# Nanobody variants against an Enterobacterales glyoxalase-related protein

Target, a glyoxalase-related protein domain-containing protein: MSHTENNDNLLCTRIEALKLTAVQDSIKQVITGFVVEGQLDITQLKLHAHLLRKKLQAEGTTLKTTHAQELVACKHGFRNWQAAIVGLKP

Starting nanobody, numbered sequentially: QWQLVESGGGLVQAGGSLRLSCTASGFPVSRYIMAWYRQTAGNEREWVAFITPGGGLVYAKSVKGRFTISRDNAKNTVYLQMNSLKPEDTAVYYCATDELSEDGELDFEYWGQGTPVTVSS

Co-folded model of the target and the binder:
């Protein structure tokens, strides 16, 4: 079975579903600019969501925490934020 | 009272290295998110690296492979090893922490005074 982690495709789909296409380049910049080394934990995803919210806020776009969490979860290979919470240690 | 003190900044030629230190008092660095940020004149502070309580490491893409964050719990100190420095790394480097350990909005409330780094070409 091929490894089909299409994180970029899921991310693009989620951006469209959340009506965020106008700021897609900024989202992708933050998403690609967050490099985890070693084992992923939930605190890193919370930090990632925080960075995303602050970047967009500085550009004039208010992003809800829950939406930021959904976007970063996609980048890290989870279907949604709840899956990330279940799959990662605190 | 929580305090952070940075040191180790200075003037270095491009391609060189520096090691920054951030010594904390009032709390153990192992229990909180520790971060390095940097700031150039006229710009907002830019995130550089995080280390989480569980030891998770995260880097900004612009520094990954060149910078390494680490901590020494016995000395209550966080380090930023900066290699292959570039003129665009010139900034004041700040250590920061967030006491949030639960679900809630992150708020980096505690900051050091900063240590300036200049990388000449």
């Amino acid at each position: 079975m091929s490894h089909t982690e299409n994180n970029d495709n899921l991310l693009c789909t989620r951006i469209e579903a959340l009506k965020l296409t106008a700021v897609q380049d900024s989202i992708k910049q933050v998403i690609t600019g967050f490099v985890v080394e070693g084992q992923l934990d939930i605190t890193q995803l919370k930090l990632h969501a925080h960075l995303l919210r602050k970047k967009l806020q500085a550009e004039g776009t208010t992003l809800k925490t829950t939406h930021a969490q959904e976007l970063v979860a996609c980048k890290h290979g989870f279907r949604n934020w709840q899956a990330a919470i279940v799959g990662l240690k605190p | 009272q929580w305090q952070l003190v940075e040191s180790g900044g200075g003037l270095v030629q491009a391609g060189g290295s520096l090691r920054l230190s951030c010594t904390a008092s009032g709390f153990p660095v192992s229990r909180y998110i520790m971060a390095w940020y940097r700031q150039t004149a006229g710009n907002e502070r830019e995130w550089v690296a995080f280390i989480t309580p569980g030891g998770g490491l995260v880097y900004a893409k612009s520094v990954k492979g060149r910078f390494t964050i680490s901590r020494d719990n016995a000395k209550n100190t966080v380090y930023l090893q900066m290699n292959s420095l570039k003129p665009e790394d010139t900034a004041v480097y700040y250590c920061a922490t967030d006491e949030l350990s639960e679900d809630g909005e992150l708020d980096f409330e505690y900051w050091g005074q900063g240590t300036p780094v200049t990388v000449s070409s």

All structures and binding outcomes here come from computation, not measurement.

## Mutant 1

How do Ile33→Arg and Glu105→Trp rate as modifications to the starting binder?

Harmful, the prediction suggests, so the start remains the baseline. In CDR1, Arg33 keeps Ile33's contact with target Leu47 but loses Thr43. In CDR3, Trp105 trades a salt bridge with target Arg53 for packing against Lys46, Leu47 and His50. It may crowd binder Leu106, which loses its own contact with target Leu47.

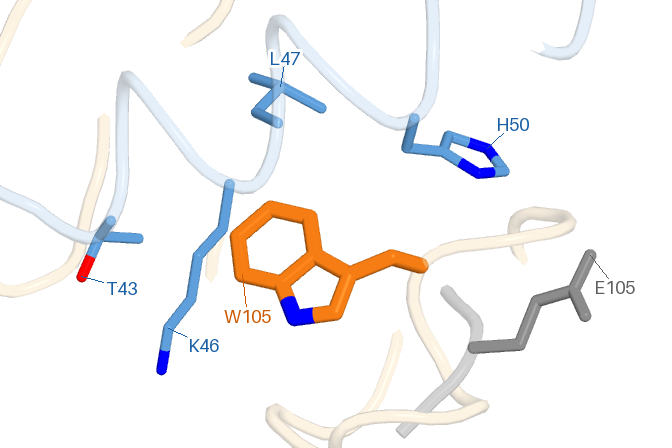
Glu105→Trp, with the old binder laid onto the new pose, the old side chain gray, the new one orange, and target Thr43, Lys46, Leu47 and His50 blue. Throughout, dashed lines are the polar contacts of just the one model drawn; only those that persist from model to model count as bonds in the text.

## Mutant 2

Is the interaction likely to be reinforced by Phe50→Met, Leu57→His and Asp103→Trp?

No, it is predicted to be severely undermined. In the baseline, Phe50 rests against target Phe34, Leu47 and Leu51, Leu57 lies along target Glu37, and Asp103 pairs with target Lys46. Losing a ring and a salt bridge could both matter, but the mutant cannot be placed reliably.

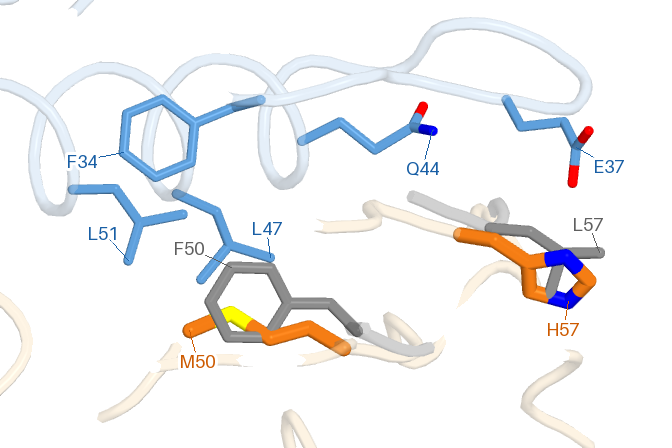
Leu57→His and Phe50→Met, with target Phe34, Glu37, Gln44, Leu47 and Leu51.

## Mutant 3

Can Gly56→Thr and Val58→Tyr be regarded as beneficial for engaging the target?

No, they are computed to be highly detrimental, leaving no trustworthy pose. In CDR2, Gly56 grazes target Asp41 and Gln44, while Val58 fits against Phe34, Val36 and Gln44. There may be too little room for larger side chains.

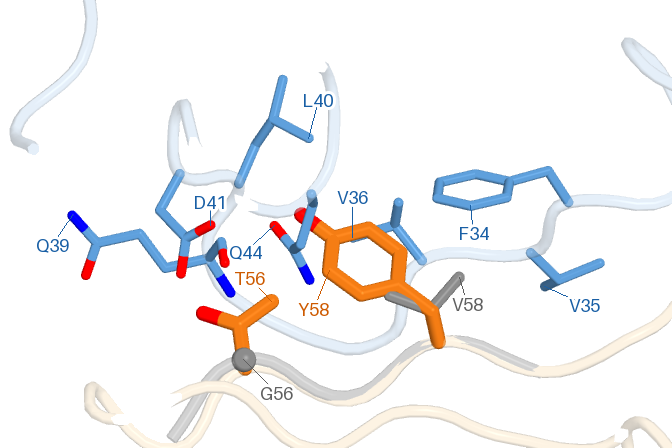
Val58→Tyr and Gly56→Thr laid onto the earlier pose, near target Phe34, Val36, Asp41 and Gln44.

## Mutant 4

What is the binding consequence of Ile33→Met, Thr52→His and Leu106→Trp?

Greatly reduced predicted binding. The original residues cover the target helix from Thr43 to His50, and binder Thr52 hydrogen-bonds to target Asp41. The replacements may disturb that fit, though their placement is uncertain.

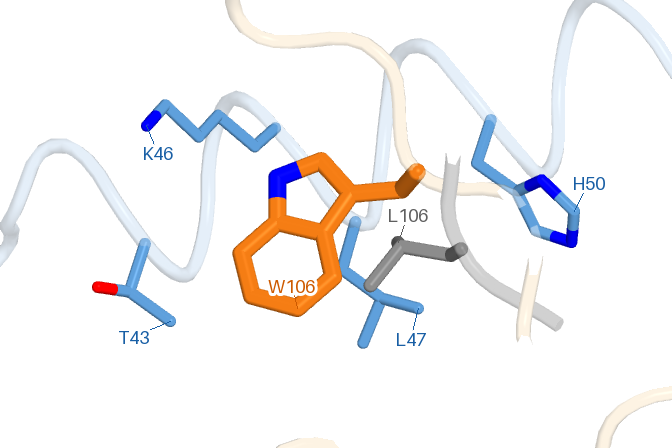
Leu106→Trp beside target Thr43, Lys46, Leu47 and His50.

## Mutant 5

How do Thr52→Ser, Gly56→Thr and Tyr59→Ala rate?

Very harmful in the model, with no dependable pose. Serine keeps a hydroxyl but lacks the methyl that may help Thr52 pack against target Thr43. Alanine removes the Tyr59 ring beside target Glu37, and Thr56 adds bulk near target Asp41. Any of these could contribute.

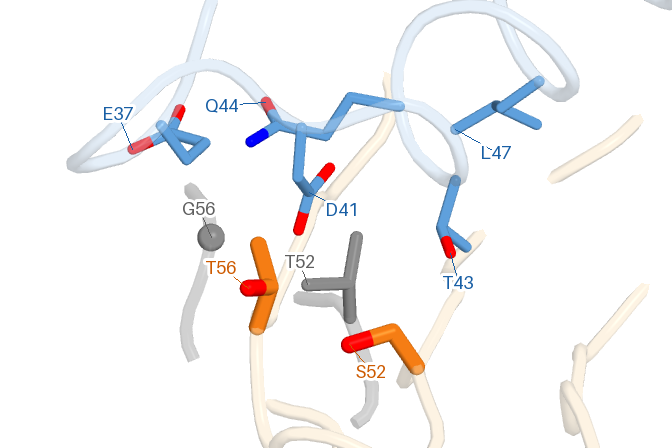
Thr52→Ser and Gly56→Thr, with target Asp41, Thr43 and Gln44.

## Mutant 6

Are Pro28→Thr, Leu106→Tyr and Glu109→Leu likely to reinforce the interaction?

Yes, reinforcement is predicted, and all three edits enter the baseline. Tyr106 meets the same target residues as leucine: Lys46, Leu47 and His50. Its flat ring may cover that helical surface better. Binder positions 28 and 109 make no lasting contact before or after, but could act indirectly.

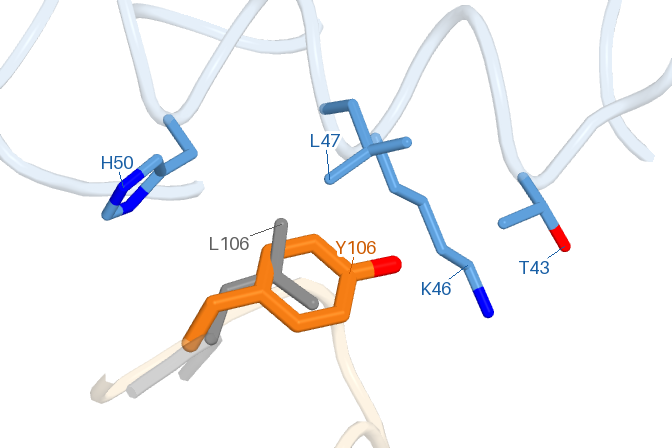
Leu106→Tyr beside target Thr43, Lys46, Leu47 and His50.

## Mutant 7

Can Phe50→Arg, Tyr59→Leu and Gly104→Asp be considered beneficial?

No, they are predicted to be strongly detrimental, and no convincing complex emerges. Arg50 would bring charge to the hydrophobic patch around target Leu47, while Leu59 removes a ring beside target Glu37. Asp104 adds a side chain where glycine only skims target Lys46 and Gln69.

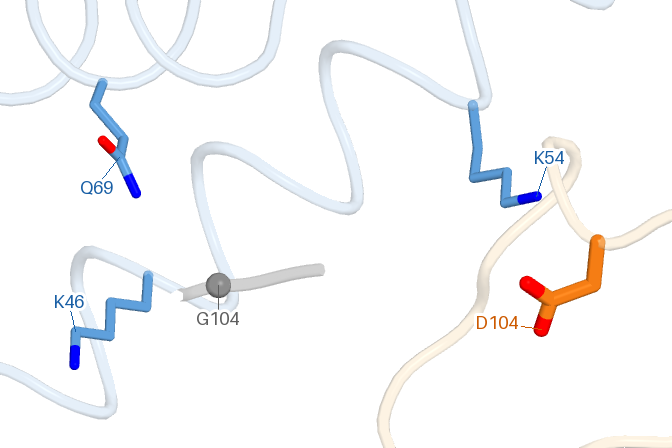
Gly104→Asp laid onto the earlier pose, with target Lys46, Lys54 and Gln69.

## Mutant 8

What do Phe50→Ile, Thr52→Leu and Leu57→Trp mean for binding?

Much weaker binding is expected, and the pose is unresolved. Leucine lacks the hydroxyl that suits Thr52 to target Asp41. Ile50 and Trp57 remain hydrophobic, but their shapes may fit poorly against target Leu47 and Glu37, respectively.

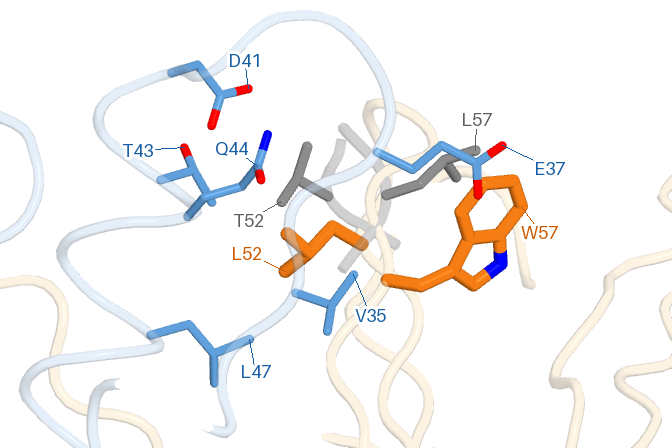
Leu57→Trp and Thr52→Leu, with target Glu37, Asp41, Thr43 and Gln44.

## Mutant 9

How should Phe50→Thr, Leu57→Thr and Tyr106→Asp be rated?

Very harmful, by prediction. Phe50 and Tyr106 both lean on target Leu47, and Leu57 on target Glu37. Small polar or charged replacements probably cover these surfaces poorly, although no reliable structure confirms this.

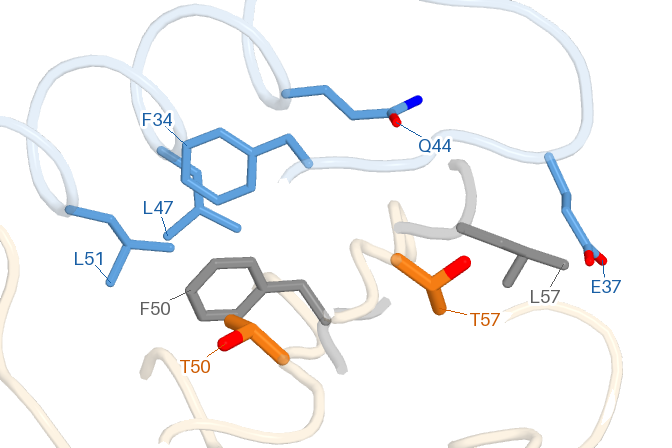
Leu57→Thr and Phe50→Thr, with target Phe34, Glu37 and Leu47.

## Mutant 10

Is the interaction likely to be strengthened by Phe50→Leu and Asp103→Leu?

No, it is computed to be badly undermined, with no settled pose. Leu50 gives up the aromatic surface facing target Leu47. In this baseline, Asp103 has a backbone hydrogen bond with target Gln69, so its contacts offer no clear explanation.

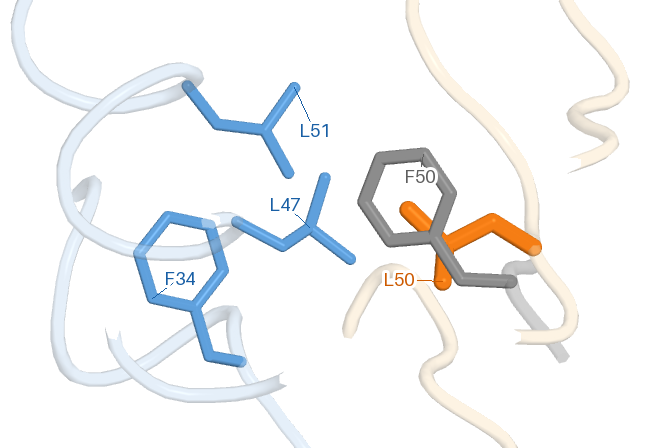
Phe50→Leu beside target Phe34, Leu47 and Leu51.

## Mutant 11

Can Val58→Thr and Glu105→Asn be regarded as helpful for engagement?

Yes, they are predicted to be beneficial, and both join the baseline. Threonine resembles valine in shape and still touches target Phe34, but adds hydrogen bonds to Gln44 and His48. Binder Phe50 also gains those two neighbors while losing target Leu51. Asn105 hydrogen-bonds to target Arg53, whereas Glu105 in the preceding baseline only brushes Thr65. Either edit could supply the gain.

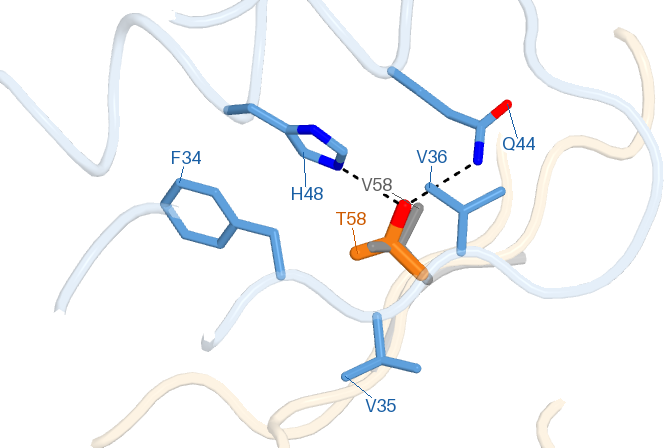
Val58→Thr among target Phe34, Val35, Val36, Gln44 and His48.

## Mutant 12

What is the binding consequence of Gly56→Ile and Asp107→His?

Sharply reduced binding in the model, without a credible pose. Baseline Gly56 now makes a backbone hydrogen bond to target Asp41, a close approach that isoleucine may obstruct. Asp107 only skirts target His50 and Lys54, though its replacement may also matter.

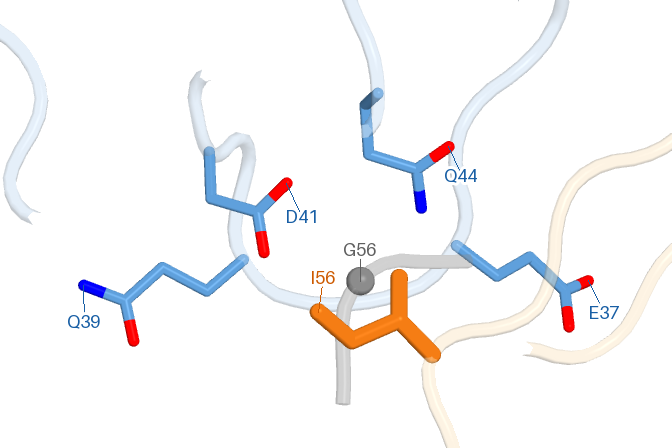
Gly56→Ile near target Glu37, Gln39, Asp41 and Gln44.

## Mutant 13

How do Thr58→Val, Asn105→Glu and Tyr106→Asn rate?

Harmful, according to the prediction. Val58 loses the hydrogen bonds to target Gln44 and His48, and Glu105 does not hold target Arg53 here. Asn106 keeps a backbone hydrogen bond with target His50 but loses tyrosine's packing. The cost may be shared.

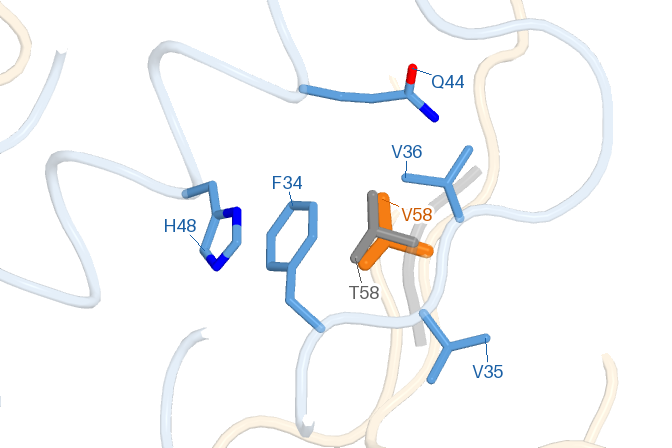
Thr58→Val among target Phe34, Val35, Val36, Gln44 and His48.

## Mutant 14

Are Leu57→Tyr and Tyr106→Trp likely to reinforce the interaction?

No, it is expected to be greatly undermined. Tyr57 keeps the backbone hydrogen bonds to target Glu37 and Gln44 but stops packing against Glu37. Trp106 retains tyrosine's contacts, while binder Phe50 exchanges target Gln44 and His48 for Leu51. These modest changes do not readily explain so large a drop.

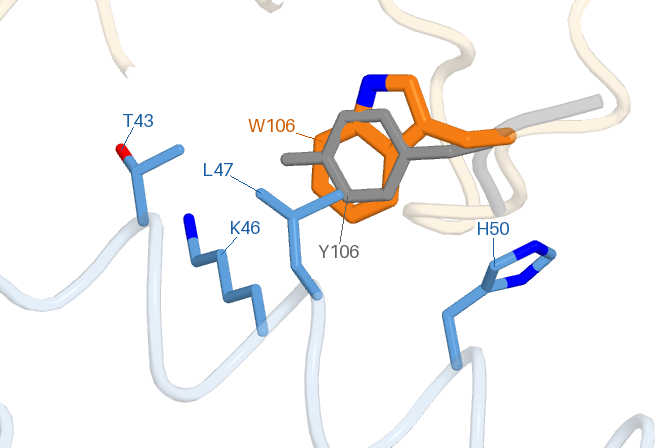
Tyr106→Trp beside target Thr43, Lys46, Leu47 and His50.

## Mutant 15

Can Asn105→Glu and Leu109→Glu be regarded as beneficial?

Yes, a benefit is predicted, and both starting glutamates return to the baseline. Glu105 replaces a hydrogen bond to target Arg53 with a salt bridge and also hydrogen-bonds to Thr65. Charge pairing plausibly helps, although an effect from binder position 109, still without steady contact, cannot be excluded.

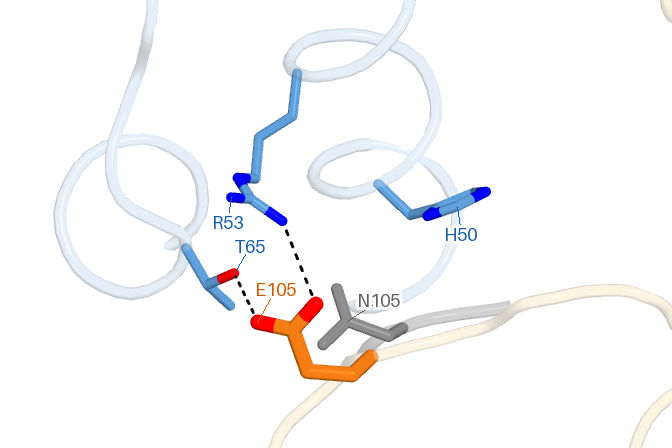
Asn105→Glu with target His50, Arg53 and Thr65.

## Mutant 16

What happens to binding with Leu57→Asn and Phe108→Trp?

Predicted binding is reduced. Asn57 preserves the backbone hydrogen bonds but loses leucine's packing against target Glu37, and binder Gly56 loses its bond to target Asp41, suggesting a looser CDR2. Trp108 touches target Leu47 as phenylalanine does, gaining no new partner.

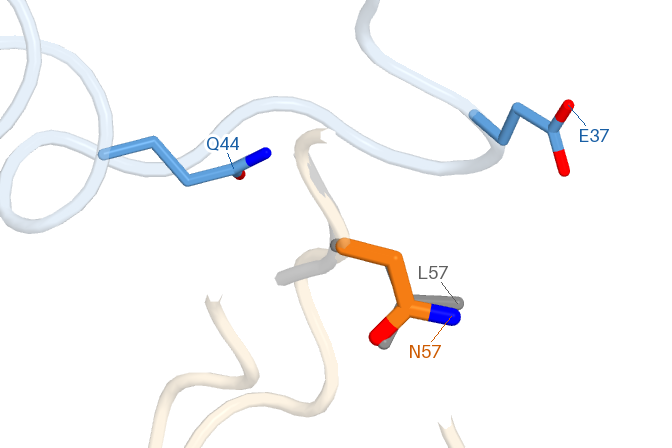
Leu57→Asn beside target Glu37 and Gln44.

## Mutant 17

How do Thr52→Lys and Tyr106→Trp rate as modifications?

Very harmful, as computed, and the pose is uncertain. Thr52 nestles among target Asp41, Thr43 and Gln44, hydrogen-bonding to Asp41. Lysine complements that charge but may be too long, and Trp106 may suit the target helix less well than tyrosine.

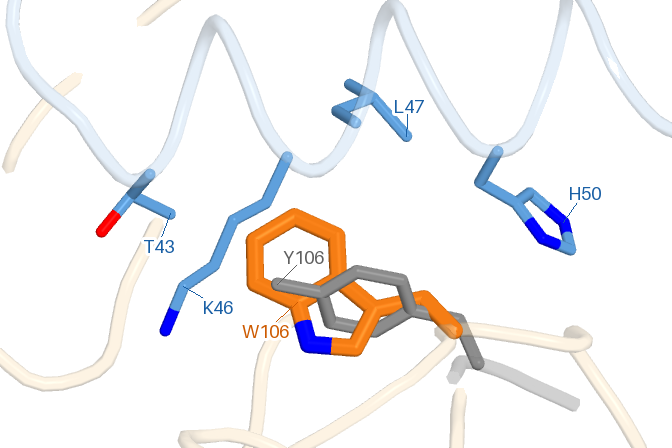
Tyr106→Trp with target Thr43, Lys46, Leu47 and His50.

## Mutant 18

Is the interaction likely to be reinforced by Gly56→Ala and Gly104→Arg?

No, it is predicted to be much weaker. Ala56 presses against target Asp41 and Gln44 but loses glycine's backbone hydrogen bond to Asp41, so even a methyl may be too much. Arg104 finds no stable partner where glycine skims the target, and neighboring Glu105 loses its bond to target Thr65.

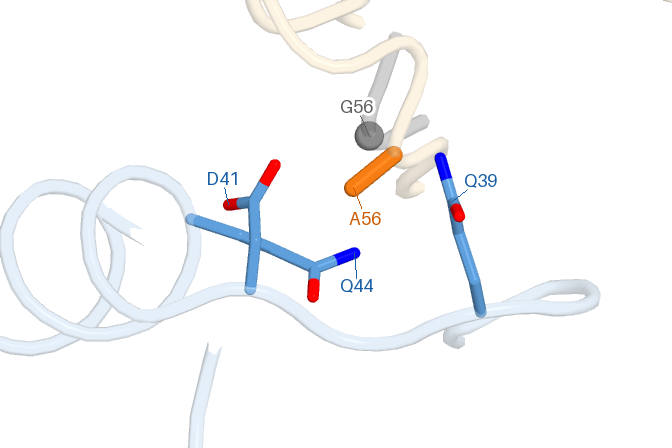
Gly56→Ala near target Gln39, Asp41 and Gln44.

## Mutant 19

Can Thr58→Val and Tyr106→Ala be considered beneficial for engagement?

No, they are modeled as highly detrimental, and the baseline stands. Val58 still touches target Phe34 but lacks the hydroxyl for bonding to Gln44 and His48. Ala106 reaches target His50 but loses Lys46 and Leu47. Both losses plausibly contribute.

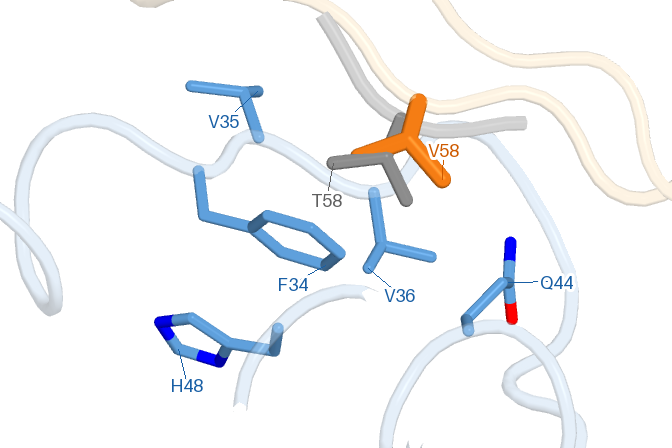
Thr58→Val with target Phe34, Val35, Val36, Gln44 and His48.

## What this target wants

Mutant 15 ranks best overall, with predicted binding far better than the start. Its net edits are Pro28→Thr, Val58→Thr and Leu106→Tyr.

Final sequence: QWQLVESGGGLVQAGGSLRLSCTASGFTVSRYIMAWYRQTAGNEREWVAFITPGGGLTYAKSVKGRFTISRDNAKNTVYLQMNSLKPEDTAVYYCATDELSEDGEYDFEYWGQGTPVTVSS

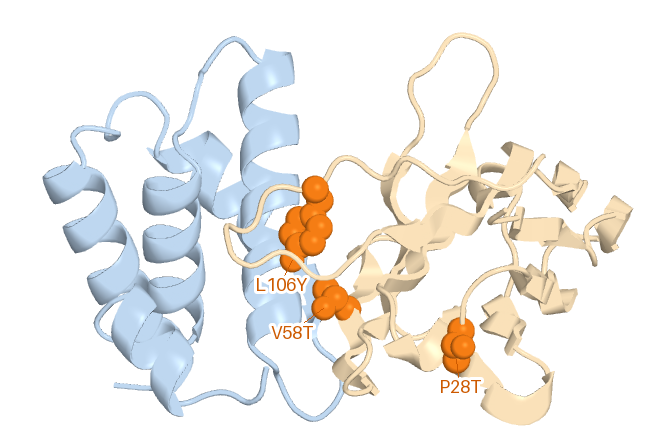
The final complex, with the target pale blue, the binder pale orange and side chains that differ from the start as orange spheres.

The predictions favor a CDR2 that runs along the target's strand, with binder Leu57 and Tyr59 pairing backbone to backbone with target Glu37 and Val35. Small residues suit the adjoining polar site: Thr52 and Gly56 bond to target Asp41, and Thr58 to target Gln44 and His48.

Around target Leu47, they favor hydrophobic and aromatic cover from binder Ile33, Phe50, Tyr106 and Phe108, with framework Trp47 against target Phe34 and Leu51. In CDR3, acidic Glu105 complements target Arg53.

They disfavor mutants that replace binder Phe50 or Leu57, add side chains at Gly56 or Gly104, enlarge residue 52 or 58, or put tryptophan or a small residue at 106. Because every mutant combines edits, these preferences for individual positions remain inferences.